Side-chain replacements in an antibody Fv against a bacterial RidA family protein

Target sequence: MSQGVRVKDTLYISGQFSHDMQGEFIGAGDIERQTQQTLDNLDRVLAGFGAERSNLAYVEIYLTDVQAHFEPCVALFKRYVGAHRPAGSLIGVTGLASPEQLVEISAIAHLN

Starting Fv: VH: QITLKESGPTLVKPTQTLTLTCTVSGFSLKYYDVHWIRQPPGKALEWLGVILSYGETYYNAAFMSRLTITKDNSKNQVVLTMNNMDPVDTATYYCAREDLWMNYLDYWGQGTLVTVSS VL: DIQMTQSPSSLSASVGDRVTITCKASQDIDNGVAWYQQKPGKAPKLLIYDATTRATGVPDRFSGSGYGTDFTFTISSLQPEDIATYFCQQTYTGVSTFGQGTKLEIK

In silico complex, binder last:
């Protein structure tokens, strides 16, 4: 799977999660650290396509424990997008691909 | 149980500074934005300002010269300070929580009436 | 800043009537409107958000519609307990503004 695919002015961004530049998982047991690393990775993919966070149109946030994690996760996402308000869904799942993974964020962005 | 409660003086003299405290329970100020709104007797709601979860503030331009909102997350308190009170500032003052996902005010305090008179 | 112009300022209707209240935004705000009910002596209560979505526990007789600049709040069949003042709010930005309110009375 690609990190992102551009079709005309639309970017389809694969689910991002908490890995560093060496591919190591970051922040086991720590929803805030995982969310921040996930957002940094999302921002990196956007930048690679010449886009920025204000280009986000739709996001999906996946959490393995919604009740424990939605508050810290969404607060960090809200800080990340600032005044920009993309559409989105927050979805509870029983698990994600990495065994310690608490959060994943996929997105669709639209270039001017 | 999510609650917000406004407390402070009910009578203030013209030119004095008003300080109101919003005490919250059932949620963390670390994650939620809290707004201040007032309502003069028989009149419309008037938005005063907001303190964001990470501490940044935005104020209604009509009040920004005399309005300060602060918070202490560990005390579960949001504080409104409004300088140079005038009788036209007589109103019920509310604090309210913004929903984390959507941009509406999902929980409101009961309000506190502040009368500004000699 | 975004201005919300609400009309009418007051309204008198009979039980069972259809009641319509409108808000107009000074600029395009997509679906960024919430509607609140405020009963006398009480704090406002959220009824509708995102222009059309009822909050939990809100009866089906309350509805909202609109997109862009023109928004409508409707009570399909007025009940005696619906006596209140109703407010719209723009929720498109972090700098919130309210309409001036509509005082609803039963005649």

The site combines helical target residues, Glu32 and a stretch from Phe70 to Arg79, with a loop carrying Arg85 and strand residues around Ile61 and Gly88. The starting Fv meets it through the three heavy-chain CDR loops. Numbering runs sequentially along each chain, without an antibody scheme. Every structure and outcome here is computed, a prediction of the interface rather than a measured lab result.

Model output for the first candidate, heavy-chain Y32K: greatly impaired binding. Tyr32 in CDR-H1 packs against target Glu71 and hydrogen bonds to it. Lysine could in principle pair with that acid, but the complex no longer has a reliable pose, which suggests that charge cannot stand in for the ring and hydroxyl.

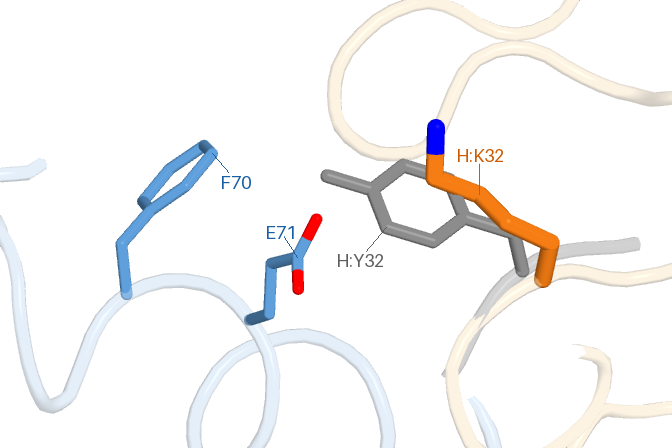
Heavy-chain Y32K near target Phe70 and Glu71, with the old side chain gray, the new one orange and target residues blue. Here and below, any dashes link polar atoms that lie close in one sampled model; a bond that most other predictions lack is treated as absent in the text.

The candidate pairing heavy-chain Y32K with D33W is predicted to bind far less strongly than the start. Besides losing the tyrosine, it gives up the salt bridge from heavy-chain Asp33 to target Lys78. Its placement is uncertain, and since Y32K is damaging alone, the tryptophan's effect cannot be read.

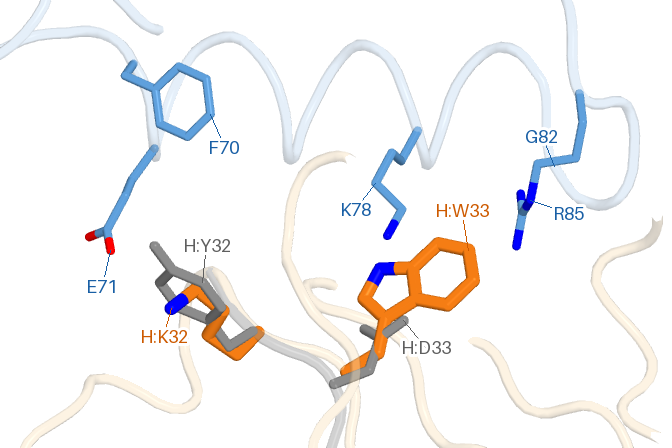
Heavy-chain D33W and Y32K with target Phe70, Glu71, Lys78, Gly82 and Arg85.

In our computational screen, heavy-chain Y32K with W101Q is predicted to weaken binding sharply. Trp101 in CDR-H3 lies across target Ile61, Val74, Gly88 and Ser89, a surface that the smaller, polar glutamine would presumably cover poorly. No dependable pose emerges, though Y32K could account for that by itself.

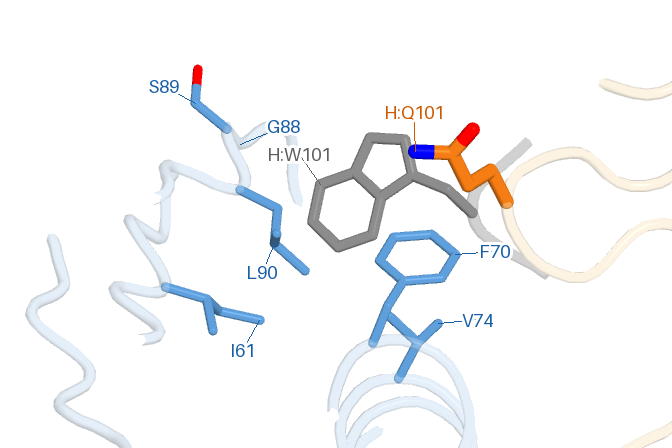
Heavy-chain W101Q with target Ile61, Phe70, Val74, Gly88, Ser89 and Leu90.

Next is heavy-chain Y31L. Predicted call: greatly reduces binding. Tyr31 in CDR-H1 rests against Glu71, Pro72 and Ala75 on the target helix. With leucine the model cannot place the Fv confidently, so hydrophobicity alone seems a poor substitute for a broad, flat ring.

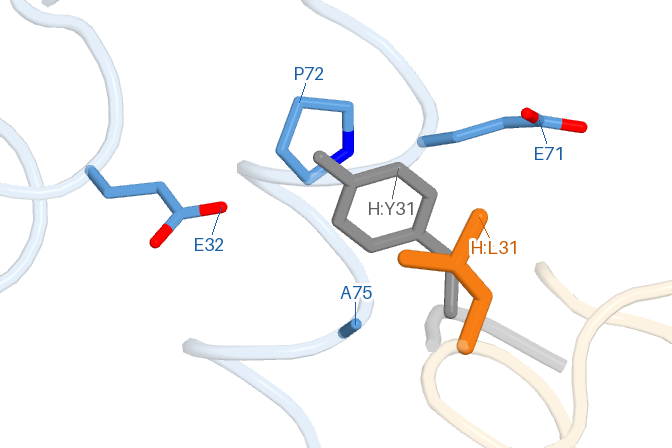
Heavy-chain Y31L with target Glu32, Glu71, Pro72 and Ala75.

Against the running best, still the start, heavy-chain Y31G loses heavily on predicted affinity. Glycine leaves no side chain to cover the same patch of helix and may also loosen the loop. Again there is no trustworthy pose.

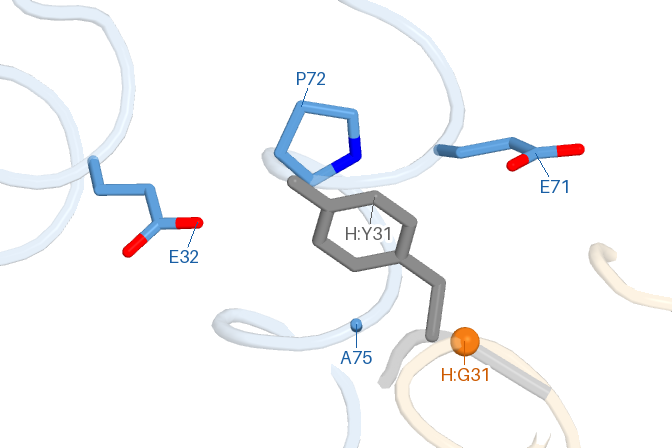
Heavy-chain Y31G with target Glu32, Glu71, Pro72 and Ala75.

Model output for heavy-chain K30H: essentially unaltered binding. The salt bridge from Lys30 in CDR-H1 to target Glu32 becomes a histidine hydrogen bond to the same residue. A polar partner appears to serve about as well as an ion pair here, and the running best keeps lysine.

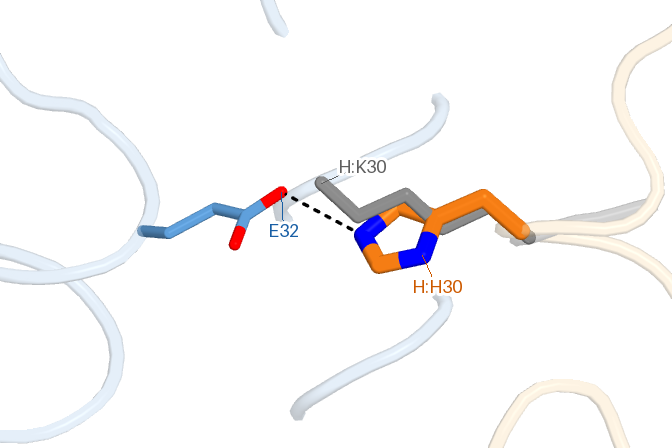
Heavy-chain K30H beside target Glu32.

The candidate with heavy-chain M102Y and L105I is predicted to bind more strongly. Neither original CDR-H3 residue holds a steady contact with the target. Afterward, Tyr102 only grazes target Lys78 and Ile105 still has no lasting contact, so these contacts do not explain the gain. A better-supported loop is possible, but neither replacement can be credited separately. Both enter the running best.

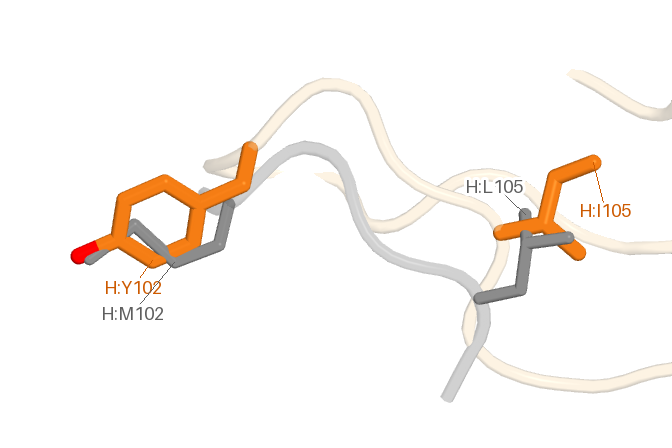
Heavy-chain M102Y and L105I, with no target residue near enough to draw.

In our screen, heavy-chain K30W with W101D is predicted to weaken binding severely. The first replacement removes the salt bridge to target Glu32. The second puts a small acid in place of a ring that, in the running best, covers target Ile61, Val74, Gly88, Ser89 and Leu90. Burying charge there would likely be costly, but the pose is unresolved and the two effects cannot be separated.

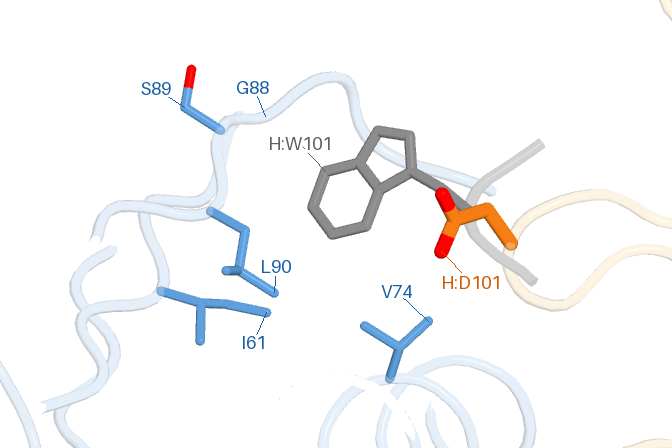
Heavy-chain W101D with target Ile61, Val74, Gly88, Ser89 and Leu90.

Next come heavy-chain Y31H and L100H together. Predicted call: greatly reduces binding. Leu100 in CDR-H3 nestles against target Phe70, Glu71, Val74 and Ala75, adjoining the patch under heavy-chain Tyr31. Two polar imidazoles may suit this helix face poorly, though no reliable pose is available to show how.

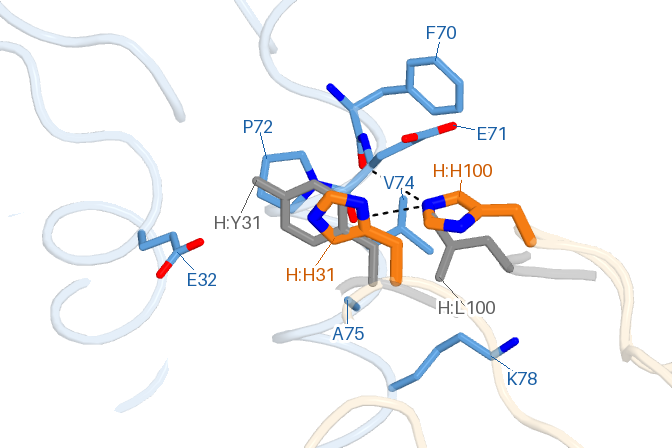
Heavy-chain L100H and Y31H with target residues including Phe70, Glu71, Pro72, Val74 and Ala75.

Against the running best, heavy-chain K30I with Y31K loses by a wide margin on predicted affinity. Isoleucine cannot keep a polar link to target Glu32, and lysine lacks the ring that lay on target Glu71, Pro72 and Ala75. Moving the positive charge one place along CDR-H1 apparently does not compensate, and the Fv finds no convincing placement.

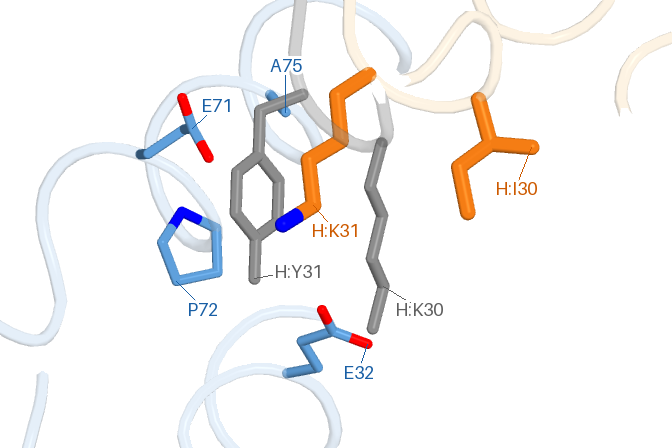
Heavy-chain Y31K and K30I with target Glu32, Glu71, Pro72 and Ala75.

Model output for heavy-chain Y31D with N103V: strongly impaired binding. Asp31 still touches target Glu71, but brings like charges together and loses the packing on target Pro72 and Ala75. In CDR-H3, Val103 leans on target Arg85 as the asparagine did. The contacts point toward position 31, although this pair does not isolate it.

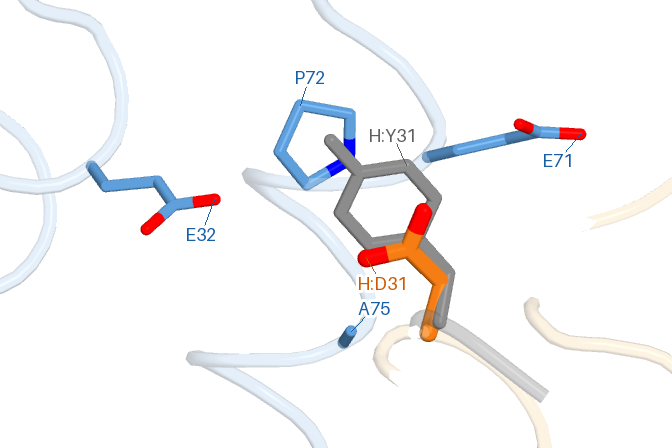
Heavy-chain Y31D with target Glu32, Glu71, Pro72 and Ala75.

The heavy-chain S53G candidate is expected to bind less strongly. Ser53 in CDR-H2 just brushes target Ala75, and glycine loses that touch. Elsewhere, heavy-chain Tyr54 gains a hydrogen bond to target Glu32, heavy-chain Glu98 a salt bridge to target Arg85, and light-chain Gly94 a backbone hydrogen bond with target Ala83. These gains leave the decline unexplained; added loop flexibility is one possibility.

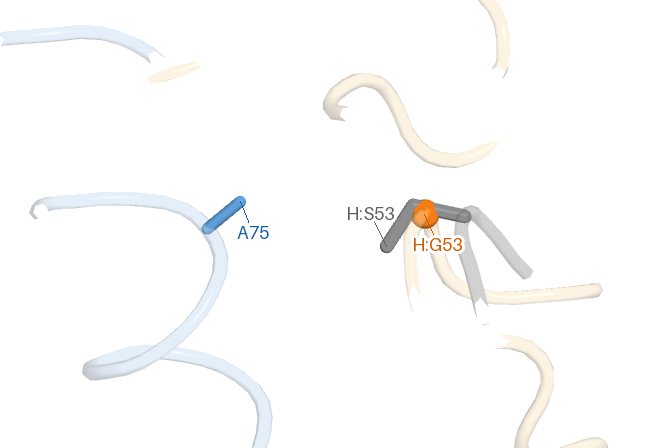
Heavy-chain S53G beside target Ala75.

In our screen, heavy-chain W101P with Y102L is predicted to weaken binding. Proline meets only target Phe70, giving up the tryptophan's reach from helix to strands. Heavy-chain Leu102 makes a backbone hydrogen bond to target Lys78. The lost packing plausibly outweighs that bond, but either replacement could contribute.

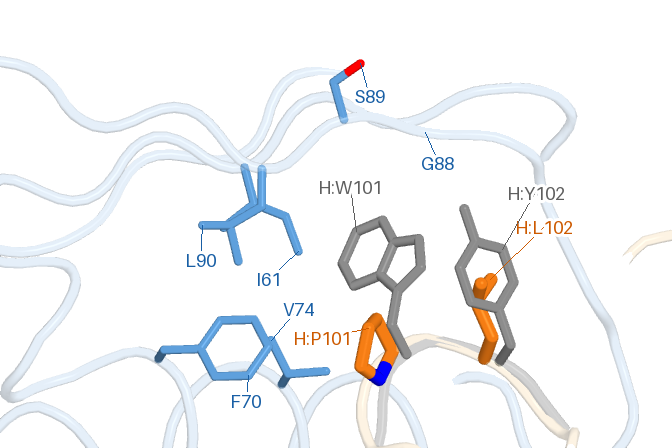
Heavy-chain W101P and Y102L with target Ile61, Phe70, Val74, Gly88, Ser89 and Leu90.

Now heavy-chain D33Y. Predicted call: does little to binding. In the current running best, Asp33 in CDR-H1 makes only marginal contact with target Lys78, and tyrosine packs against that lysine instead. Trading charge for packing seems roughly even, so the aspartate stays.

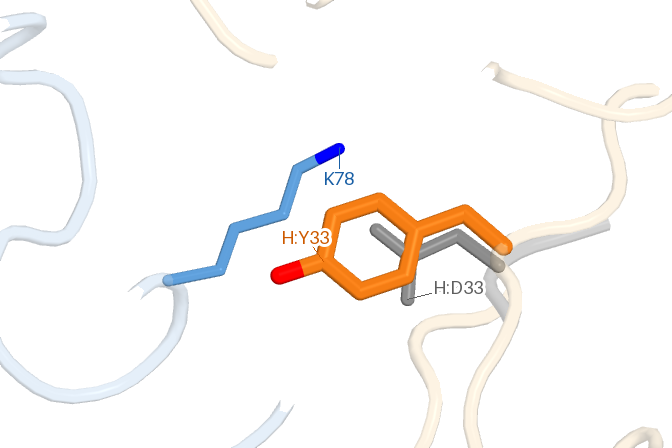
Heavy-chain D33Y beside target Lys78.

Against the running best, heavy-chain E98Q loses on predicted affinity. Glu98 in CDR-H3 forms a salt bridge with target Lys78, whereas glutamine scarcely reaches it, and heavy-chain Leu100 also slips off target Ala75. Because glutamine is nearly the same size, the negative charge is probably what matters.

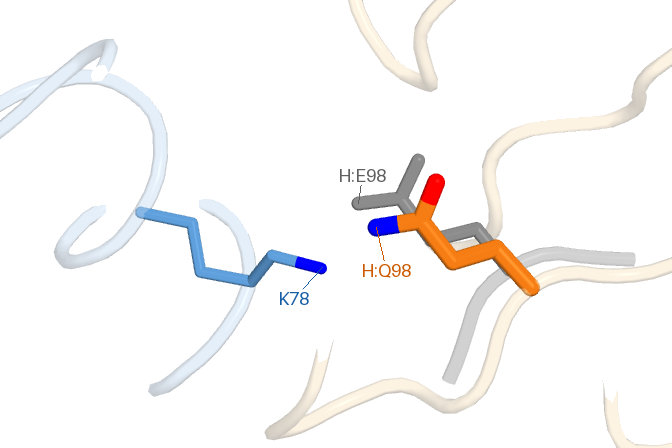
Heavy-chain E98Q beside target Lys78.

Model output for heavy-chain E98A: impaired binding. Alanine makes no steady contact, so the bridge to target Lys78 is gone. Heavy-chain Leu100 again loses target Ala75, and heavy-chain Trp101 loses target Ser89. Both replacements of Glu98 suggest that its salt bridge helps seat the rest of CDR-H3.

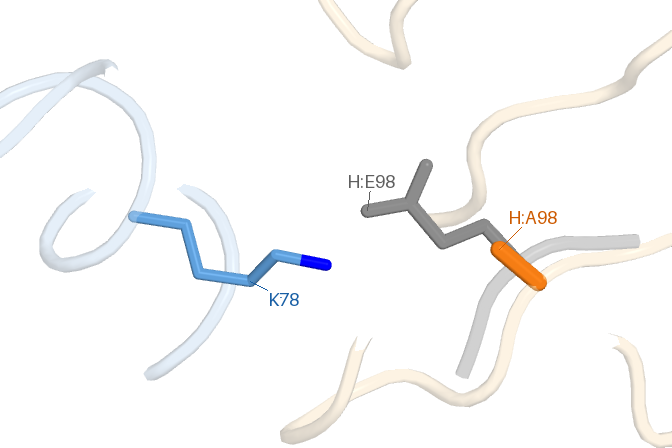
Heavy-chain E98A beside target Lys78.

The light-chain G94Y candidate is expected to bind more strongly. Gly94 in CDR-L3 has no persistent contact, while tyrosine lies against Gly82 and Ala83 in the target loop. Such small residues leave the backbone accessible to a flat ring, which likely extends the interface. This replacement joins the running best.

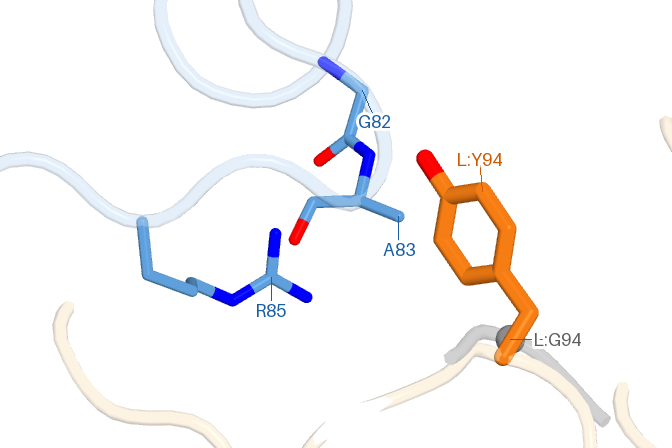
Light-chain G94Y with target Gly82, Ala83 and Arg85.

In our screen, heavy-chain S28D with D99Y is predicted to leave binding about unchanged. Position 28 in CDR-H1 has no steady contact with either side chain. Position 99 in CDR-H3 hydrogen bonds to target Lys78 through its backbone both before and after, which may explain the tolerance. Neither replacement is kept.

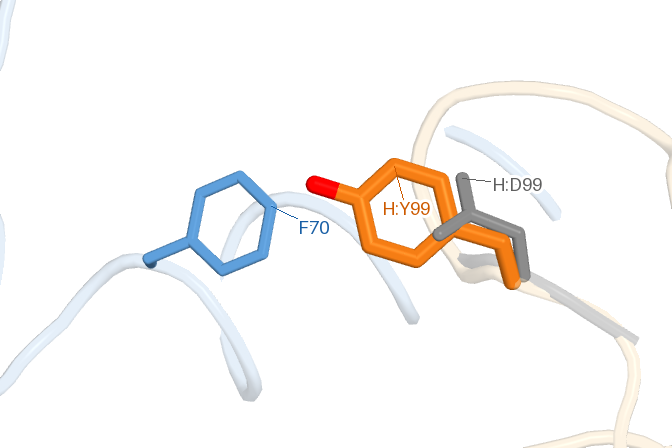
Heavy-chain D99Y near target Phe70.

The best design overall carries heavy-chain M102Y and L105I with light-chain G94Y. It is predicted to bind far better than the start, and its interface is modelled with confidence.

Final Fv: VH: QITLKESGPTLVKPTQTLTLTCTVSGFSLKYYDVHWIRQPPGKALEWLGVILSYGETYYNAAFMSRLTITKDNSKNQVVLTMNNMDPVDTATYYCAREDLWYNYIDYWGQGTLVTVSS VL: DIQMTQSPSSLSASVGDRVTITCKASQDIDNGVAWYQQKPGKAPKLLIYDATTRATGVPDRFSGSGYGTDFTFTISSLQPEDIATYFCQQTYTYVSTFGQGTKLEIK

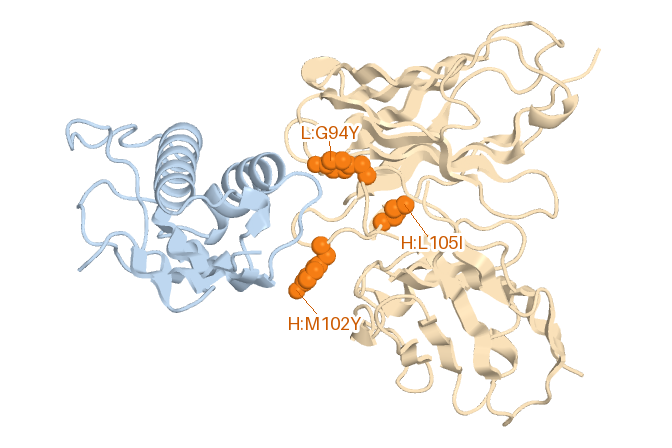
The whole final complex, with the target pale blue, the binder pale orange and side chains that differ from the start as orange spheres.

For this target, the predictions favor broad packing along the helix from Phe70 to Arg79. Heavy-chain Tyr31 covers target Glu71, Pro72 and Ala75, and heavy-chain Tyr32 adds a ring and a hydrogen bond at target Glu71; single replacements support tyrosine at both positions. They also appear to favor nonpolar heavy-chain Leu100 on the helix and a large aromatic, heavy-chain Trp101, reaching the strands, though that evidence comes from paired replacements. Heavy-chain Tyr54 and Asn103 pack against target Arg79 and Arg85 respectively, with their individual worth untested.

Around this core, the predictions favor an acid at heavy-chain 98 for target Lys78, a hydrogen bond donor such as lysine or histidine at heavy-chain 30 for target Glu32, and tyrosine at light-chain 94 for target Gly82 and Ala83. Heavy-chain Tyr102 and Ile105 are favored as a pair, while heavy-chain 28, 33 and 99 show some latitude. The changes to avoid, on these predictions, are stripping the rings from heavy-chain 31 or 32, neutralizing heavy-chain 98, putting glycine at heavy-chain 53 and, less certainly, making heavy-chain 100 more polar or heavy-chain 101 smaller or more polar.